Designing a minibinder for a Boletales GSKIP domain-containing protein

Our target is a GSKIP domain-containing protein from Boletales: MSVPHWMSRLYNRVSKGWRPNFQATDNMTSSSSSFYYNELRRALSEQSFGLTRYDVARQYTAHEASAFVTLLEGTTLKVSLNARGYRFDGGQTLESIEGLLQSVSPMYLQKRRDTLFAKLQDLQ

We start from this binder: PSMKEEVEEYRKELKEIRSEGEKHLRELEEEARRRGADEYIRSKIAMARSGLRLATEAIEEAEILLKVLEKLQ

Modelled complex:
Amino acid sequence: MSVPHWMSRLYNRVSKGWRPNFQATDNMTSSSSSFYYNELRRALSEQSFGLTRYDVARQYTAHEASAFVTLLEGTTLKVSLNARGYRFDGGQTLESIEGLLQSVSPMYLQKRRDTLFAKLQDLQ
Amino acid sequence: PSMKEEVEEYRKELKEIRSEGEKHLRELEEEARRRGADEYIRSKIAMARSGLRLATEAIEEAEILLKVLEKLQ
């Protein structure tokens, strides 16, 4: 059962956010065996404001890395990153960690909004 | 491009996507009225509504950010 085109565009655009950022894509090169591991670590560290904890698995391949992520809701999920994008436990694949987290964690979305407001107040 | 311009473009793109989704939902609802709302059509309607909720939340976030950015100028 395919997802409507507009929904795929929606998930992809929301996952990028209002500012371009690095995302895993089908065009990622295989030039480094640790590339996905390093990107998953970096991506999750940037999202720590919206997570209870995360643990990036030391076992990875040149083609895929994974981590266990504990949401603010208390649920722990296995997240993987490969050339197709971010995916949890057999779920949907998205191009960014932000999109993945938004799809499963209302508390992450609220925390992201609160953090954005706090950062903007600091610009004054 | 400035931060404000980037957020304005983001909001614009999301509104376009939401408009496409609203059209799709209307088509599904019209089909349900013509043929009856079986479980398959109801599932598609529920999925479209969930996507529109996400789009609305993202647009609202962008609008709040734009209001803050306008005060900073």
């Amino acid at each position: 059962m395919s997802v409507p085109h507009w929904m795929s565009r929606l998930y992809n655009r929301v996952s990028k956010g209002w500012r371009p950022n690095f995302q895993a894509t089908d065009n990622m090169t295989s030039s480094s065996s640790s590339f996905y591991y390093n990107e998953l670590r970096r991506a999750l560290s940037e999202q720590s404001f919206g997570l209870t904890r995360y643990d990036v698995a030391r076992q990875y391949t040149a083609h895929e890395a994974s981590a266990f992520v504990t949401l603010l809701e208390g649920t722990t999920l296995k997240v993987s990153l490969n050339a197709r994008g971010y995916r949890f436990d057999g779920g949907q694949t998205l191009e960014s960690i932000e999109g993945l987290l938004q799809s499963v964690s209302p508390m992450y979305l609220q925390k992201r909004r609160d953090t954005l407001f706090a950062k903007l107040q600091d610009l004054q | 491009p400035s931060m404000k311009e980037e957020v304005e473009e983001y909001r614009k793109e999301l509104k376009e996507i939401r408009s496409e989704g609203e059209k799709h939902l209307r088509e599904l609802e019209e089909e349900a009225r013509r043929r009856g709302a079986d479980e398959y059509i109801r599932s598609k309607i529920a999925m479209a509504r969930s996507g529109l909720r996400l789009a609305t939340e993202a647009i609202e976030e962008a609008e709040i950010l734009l209001k803050v950015l306008e005060k900073l100028q």

Every structure and effect on binding here comes from a prediction model, not from laboratory measurement.

1. Basically, p.Glu57Ala/p.Ala58Ser in the binder leaves predicted binding about where it is. Ala57 finds target Leu109, while Ser58, like the alanine before it, only grazes target Val14. The added contact brings no clear benefit, so the starting design remains the current lead.

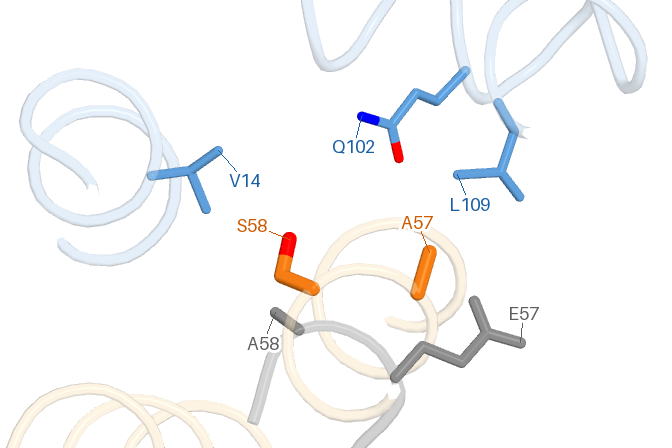
Here is p.Glu57Ala/p.Ala58Ser, with old side chains gray, new ones orange, and target Val14, Gln102 and Leu109 blue. Only one of the repeated predictions is pictured each time, with dashes for its possible hydrogen bonds; the text follows the consensus of the predictions, so the two can differ.

2. Next, p.Ser19Ala/p.Lys23Arg is expected to leave binding essentially as is. Neither position, on the binder's first helix, engages the target steadily before or after, which probably explains why. We keep the current lead.

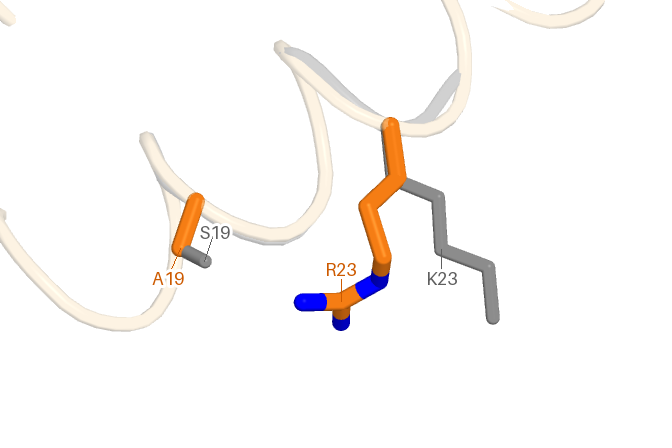
Here is p.Ser19Ala/p.Lys23Arg, with no target residue close enough to draw.

3. A note on p.Glu20Asp/p.Glu60Thr: predicted binding stays roughly put, and we adopt neither mutation. The shorter Asp20 preserves the salt bridge to target Arg9, and binder position 60 has no steady partner either way.

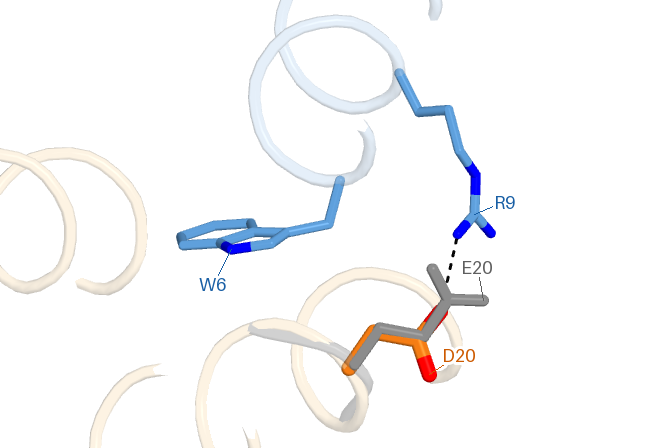
Here is p.Glu20Asp, with target Trp6 and Arg9.

4. For p.Gly51Tyr/p.Glu61Asp/p.Val68Ile, predicted affinity rises sharply over the current lead. On the binder's second helix, Gly51 hardly reaches target Trp6, Met7 and Leu10; tyrosine rests against these and Met28, plausibly filling a hydrophobic gap. Asp61 gains salt bridges to target Arg19 and Arg112, and Ile68 meets target Phe117. The pose also shifts, and no single mutation can take the credit. We carry all three forward.

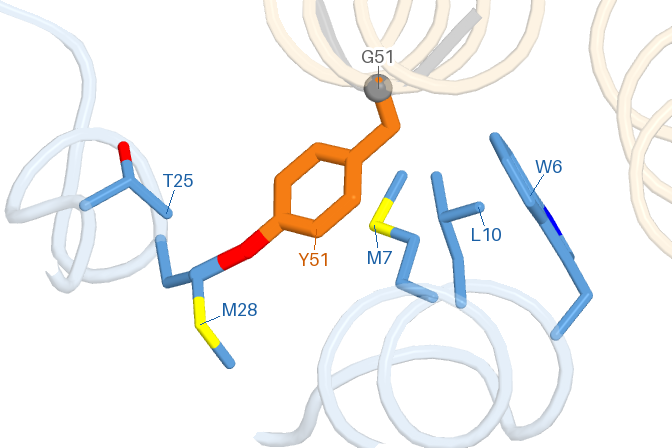
Here is p.Gly51Tyr, with target Trp6, Met7, Leu10 and Met28.

5. Applied to the current lead, p.Glu13Lys/p.Glu57Met disfavors modelled binding, so we drop it. Lys13 still lies against target Arg13, but a salt bridge becomes a pairing of positive charges, a likely cost. Met57 gives up a bridge to target Arg19, though it also removes a negative charge near target Glu46 and Glu98.

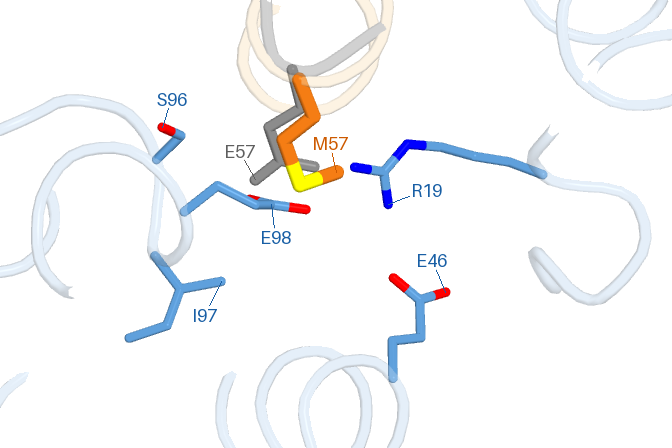
Here is p.Glu57Met, with target Arg19, Glu46 and Glu98.

6. The p.Leu54Glu/p.Glu57Ala design is expected to improve binding, and becomes the current lead. Glu54 gives up leucine's contacts with target Leu10 and Val14, but takes over the salt bridge to target Arg19 from binder position 57. There, alanine removes an acid beside target Glu98. Together they may preserve attraction while easing repulsion, although Glu54 sits near target Glu46.

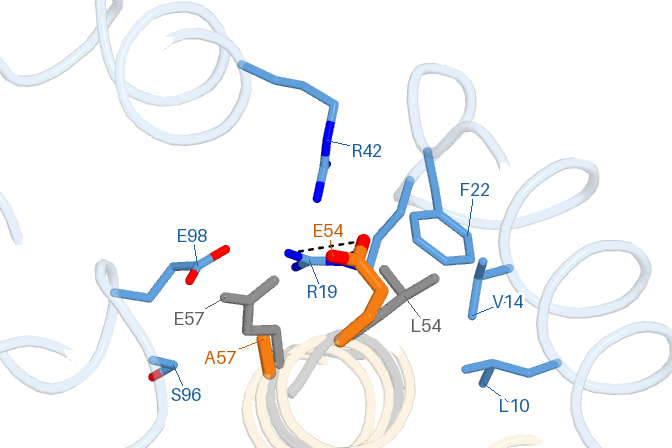
Here is p.Leu54Glu/p.Glu57Ala, with target Arg19, Phe22, Arg42 and Glu98.

7. Basically, p.Glu13Gln/p.Arg53Leu pushes predicted binding far downward, and we discard it. Gln13 holds target Arg13 by a hydrogen bond instead of a salt bridge. Leu53 loses arginine's bridge to target Glu39 and only brushes target Tyr86 and Glu95. Either lost charge pair could be responsible.

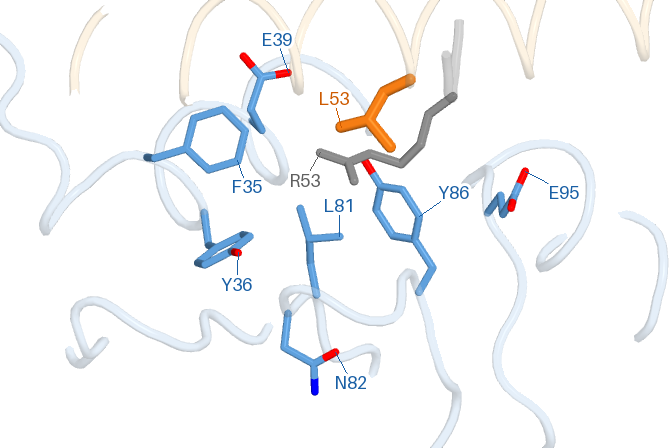
Here is p.Arg53Leu, with target Glu39, Tyr86 and Glu95.

8. A note on p.Glu13Val/p.Ile64Val/p.Leu65Asn: computed binding drops steeply. Val13 cannot form the salt bridge to target Arg13. The smaller Val64 lets go of target Arg112, Arg113 and Leu116, while polar Asn65 loses target Leu116 and Leu120 and scarcely reaches Trp18. The pose shifts, and lost hydrophobic packing probably contributes. The current lead stands.

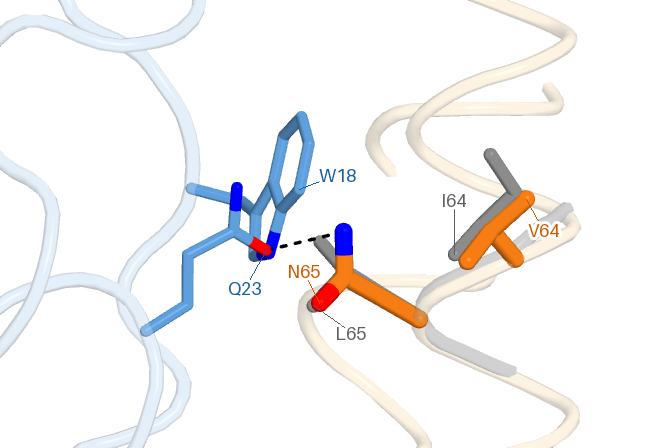
Here is p.Ile64Val/p.Leu65Asn, with target Trp18 and Gln23.

9. For p.Gly21Leu/p.Leu72Ile, predicted affinity falls far below the current lead, which we keep. Binder Gly21 sits just within reach of target Trp6, so leucine might crowd it, while binder Leu72 rests on target Phe117. The variant cannot be placed reliably, so its contacts offer no explanation.

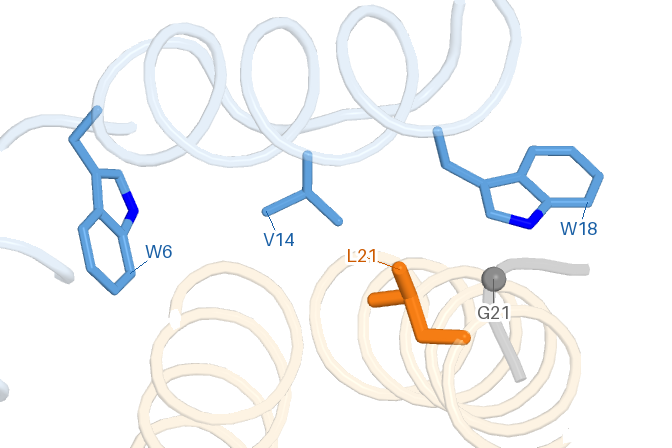
Here is p.Gly21Leu, with target Trp6, Val14 and Trp18.

10. Applied to the current lead, p.Ser43Ala/p.Met47Leu favors predicted binding. Where serine only skims the surface, Ala43 nestles against target Ser31, and its backbone hydrogen-bonds to target Ser30. Leu47 keeps methionine's contacts with target Met7 and Thr25 and adds Asp26, Asn27 and Ser30. The pair seems to fit this stretch more snugly, and we carry both forward.

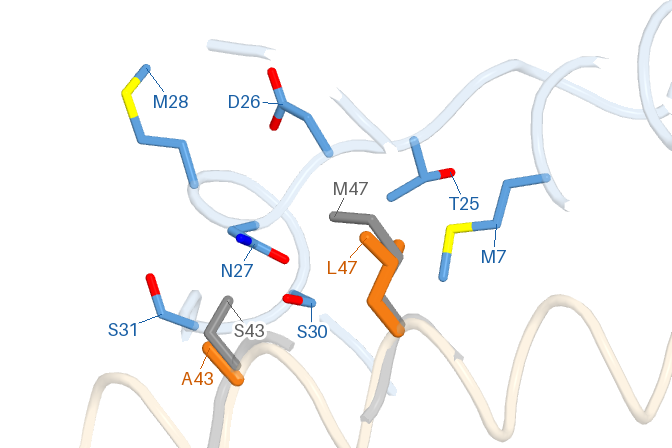
Here is p.Ser43Ala/p.Met47Leu, with target Met7, Thr25, Asn27, Ser30 and Ser31.

11. Basically, p.Lys44Ser/p.Arg53Lys sends modelled binding sharply downward, so we keep neither mutation. Ser44 gains a hydrogen bond to target Asn27, but Lys53 loses the bridge to target Glu39 and the packing against target Leu81 and Tyr86. Charge alone may be insufficient without arginine's reach and flat guanidinium group.

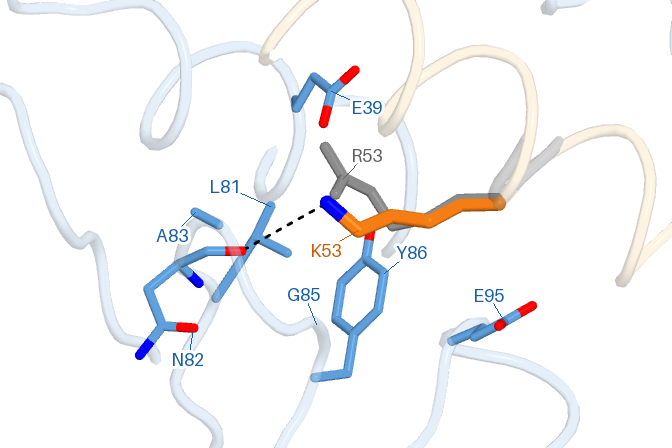
Here is p.Arg53Lys, with target Glu39, Leu81, Tyr86 and Glu95.

12. The p.Glu20Asp/p.Ala43Asp/p.Asp61Glu design is expected to weaken binding greatly. Asp20 trades target Trp6 for a salt bridge to Arg9, and Asp43 loses target Ser30 and Ser31. Glu61 still bridges to target Arg112 but no longer to Arg19, suggesting that length matters here. We set all three aside.

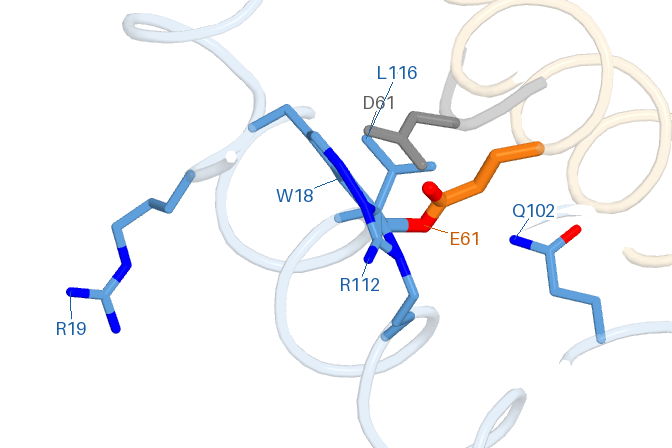
Here is p.Asp61Glu, with target Arg19, Arg112 and Leu116.

13. A note on p.Glu13Asn/p.His24Phe/p.Ile68Asp: predicted binding goes far down, and we move on without it. No trustworthy pose emerges, so we can only reason from the old contacts. Asparagine lacks the charge for target Arg13, phenylalanine cannot reproduce histidine's hydrogen bond to target Trp6, and aspartate seems ill suited to target Phe117.

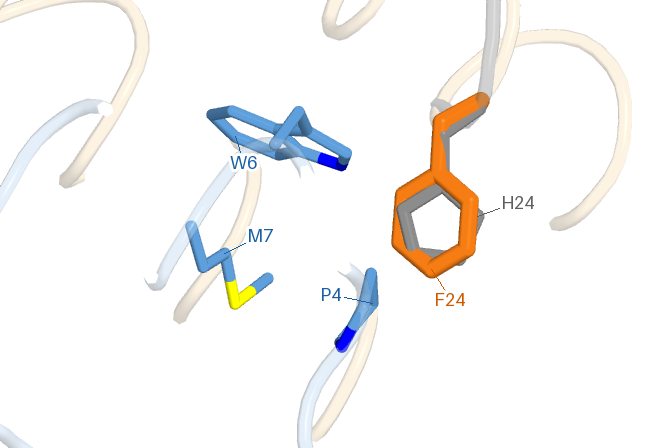
Here is p.His24Phe, overlaid on the earlier pose, with target Pro4, Trp6 and Met7.

14. For p.Tyr10Phe/p.Glu20Arg/p.Leu47Tyr, computed affinity falls steeply, and the current lead stays. Phe10 leaves target Arg13, Val14 and Trp18 for Val3, Met7 and Tyr11, while Arg20 loses target Trp6. The bulkier Tyr47 moves to target Met28 and Phe35. The pose shifts and binder Glu13 loses its salt bridge, so the damage may be spread across the interface.

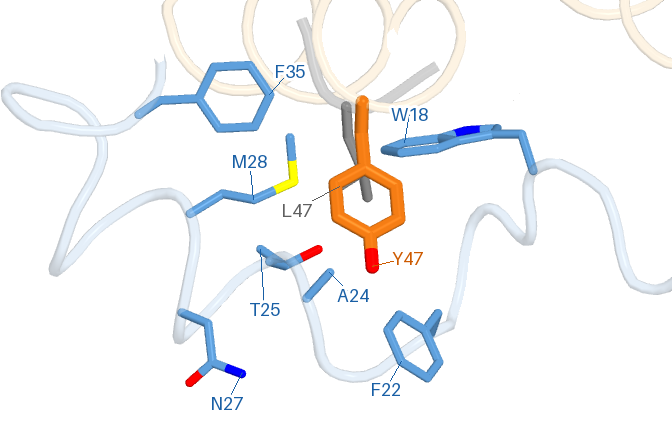
Here is p.Leu47Tyr, with target Thr25, Met28 and Phe35.

15. Applied to the current lead, p.Arg53Tyr/p.Ile64Gln strongly disfavors predicted binding, and we reject it. Tyrosine removes the charge that pairs with target Glu39, and glutamine puts a polar group where isoleucine lies against target Leu116. Both are plausible costs, but the new pose is too uncertain to interpret.

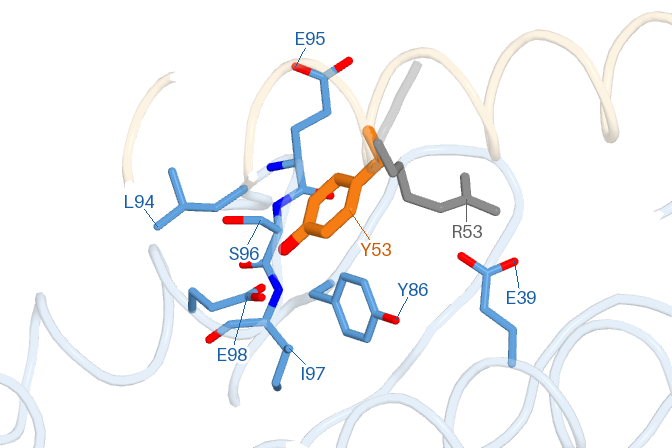
Here is p.Arg53Tyr, overlaid on the earlier pose, with target Glu39, Tyr86 and Glu95.

16. Basically, p.Glu6Asn/p.Ala48Asp/p.Leu65Tyr drives predicted binding far downward. Asn6 loses the hydrogen bond to target Gln124, and Asp48 presses a charge against hydrophobic target Trp6 and Met7. Tyr65 keeps target Trp18 but exchanges Leu116 and Leu120 for Phe35. The binder adopts a different pose, perhaps to accommodate the charge or bulk. We keep the current lead.

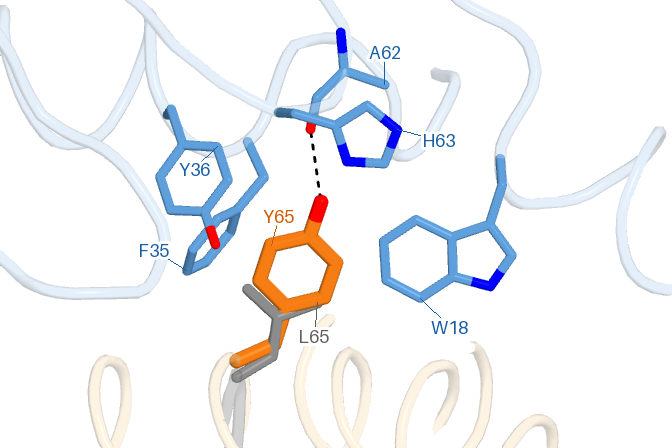
Here is p.Leu65Tyr, with target Trp18 and Phe35.

17. The p.Arg49Lys/p.Ser50Asp/p.Ile68Val design is expected to weaken binding severely, so we discard it. Binder Ser50 touches target Phe35 and hydrogen-bonds to target Glu39, which aspartate would probably repel. Val68 loses target Arg113 and Phe117, while binder position 49 has little contact to lose. In the shifted pose, none of the new side chains has a steady partner.

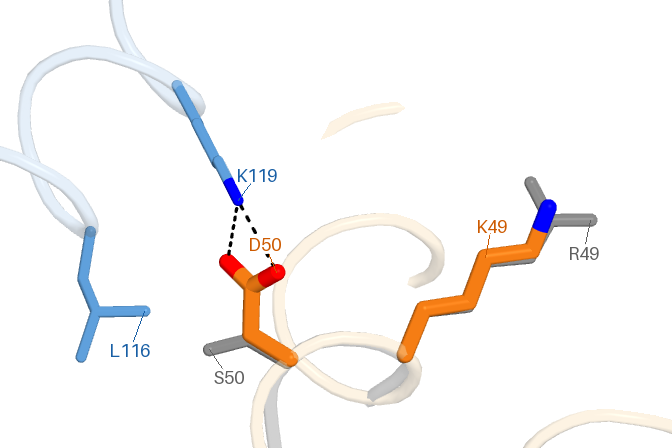
Here is p.Arg49Lys/p.Ser50Asp, with target Leu116 and Lys119.

18. A note on p.Glu6Arg/p.Leu47Met/p.Ala48Glu: modelled binding goes down, and the current lead holds. Arg6 loses the hydrogen bond to target Gln124. Met47 gains target Phe35 but releases Met7, Asp26, Asn27 and Ser30. Glu48, like aspartate earlier, brings an acid against target Trp6 and Met7, possibly explaining why binder His24 loses its hydrogen bond there.

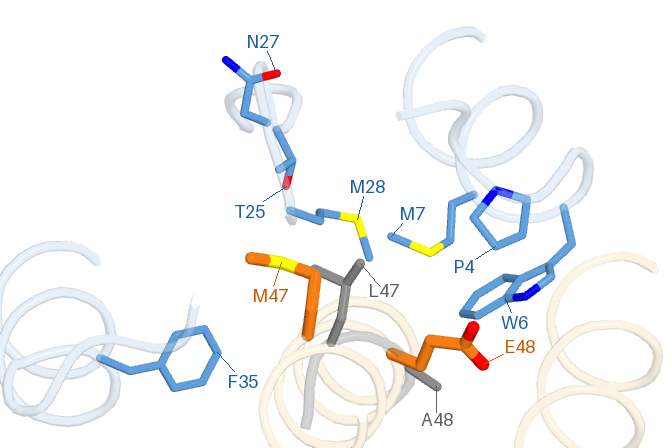
Here is p.Leu47Met/p.Ala48Glu, with target Trp6, Met7, Thr25 and Phe35.

The best design overall, predicted to bind far better than the start, carries p.Ser43Ala/p.Met47Leu/p.Gly51Tyr/p.Leu54Glu/p.Glu57Ala/p.Glu61Asp/p.Val68Ile: PSMKEEVEEYRKELKEIRSEGEKHLRELEEEARRRGADEYIRAKIALARSYLREATAAIEDAEILLKILEKLQ

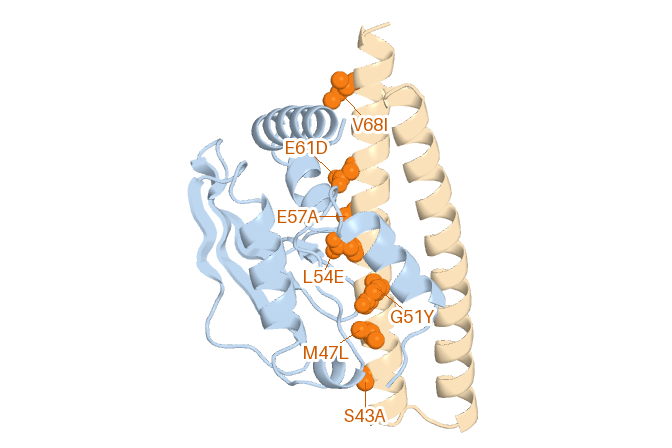
Here is the final complex, with the target pale blue, the binder pale orange and the mutated side chains as orange spheres.

So what does this target want? Because the mutations come in groups, each position's role is an inference. The predictions favor covering two hydrophobic patches. Around target Trp6, Met7 and Leu10, the binder uses aromatic Tyr51 with Ile17, His24 and Leu47. Across target Trp18, Leu116, Phe117 and Leu120, it uses aliphatic Ile64, Leu65, Ile68 and Leu72.

They also favor precisely placed binder charges: Glu13 for target Arg13, Arg53 for target Glu39, Glu54 for target Arg19 and Arg42, and Asp61 for target Arg19 and Arg112. Small, neutral side chains suit binder positions 43, 48, 50 and 57. In the binder, the predictions argue against acids at 43, 48 and 50, replacing Glu13 or Arg53, smaller or polar residues at 64, 65 and 68, and extra bulk at 21, 47 and 65.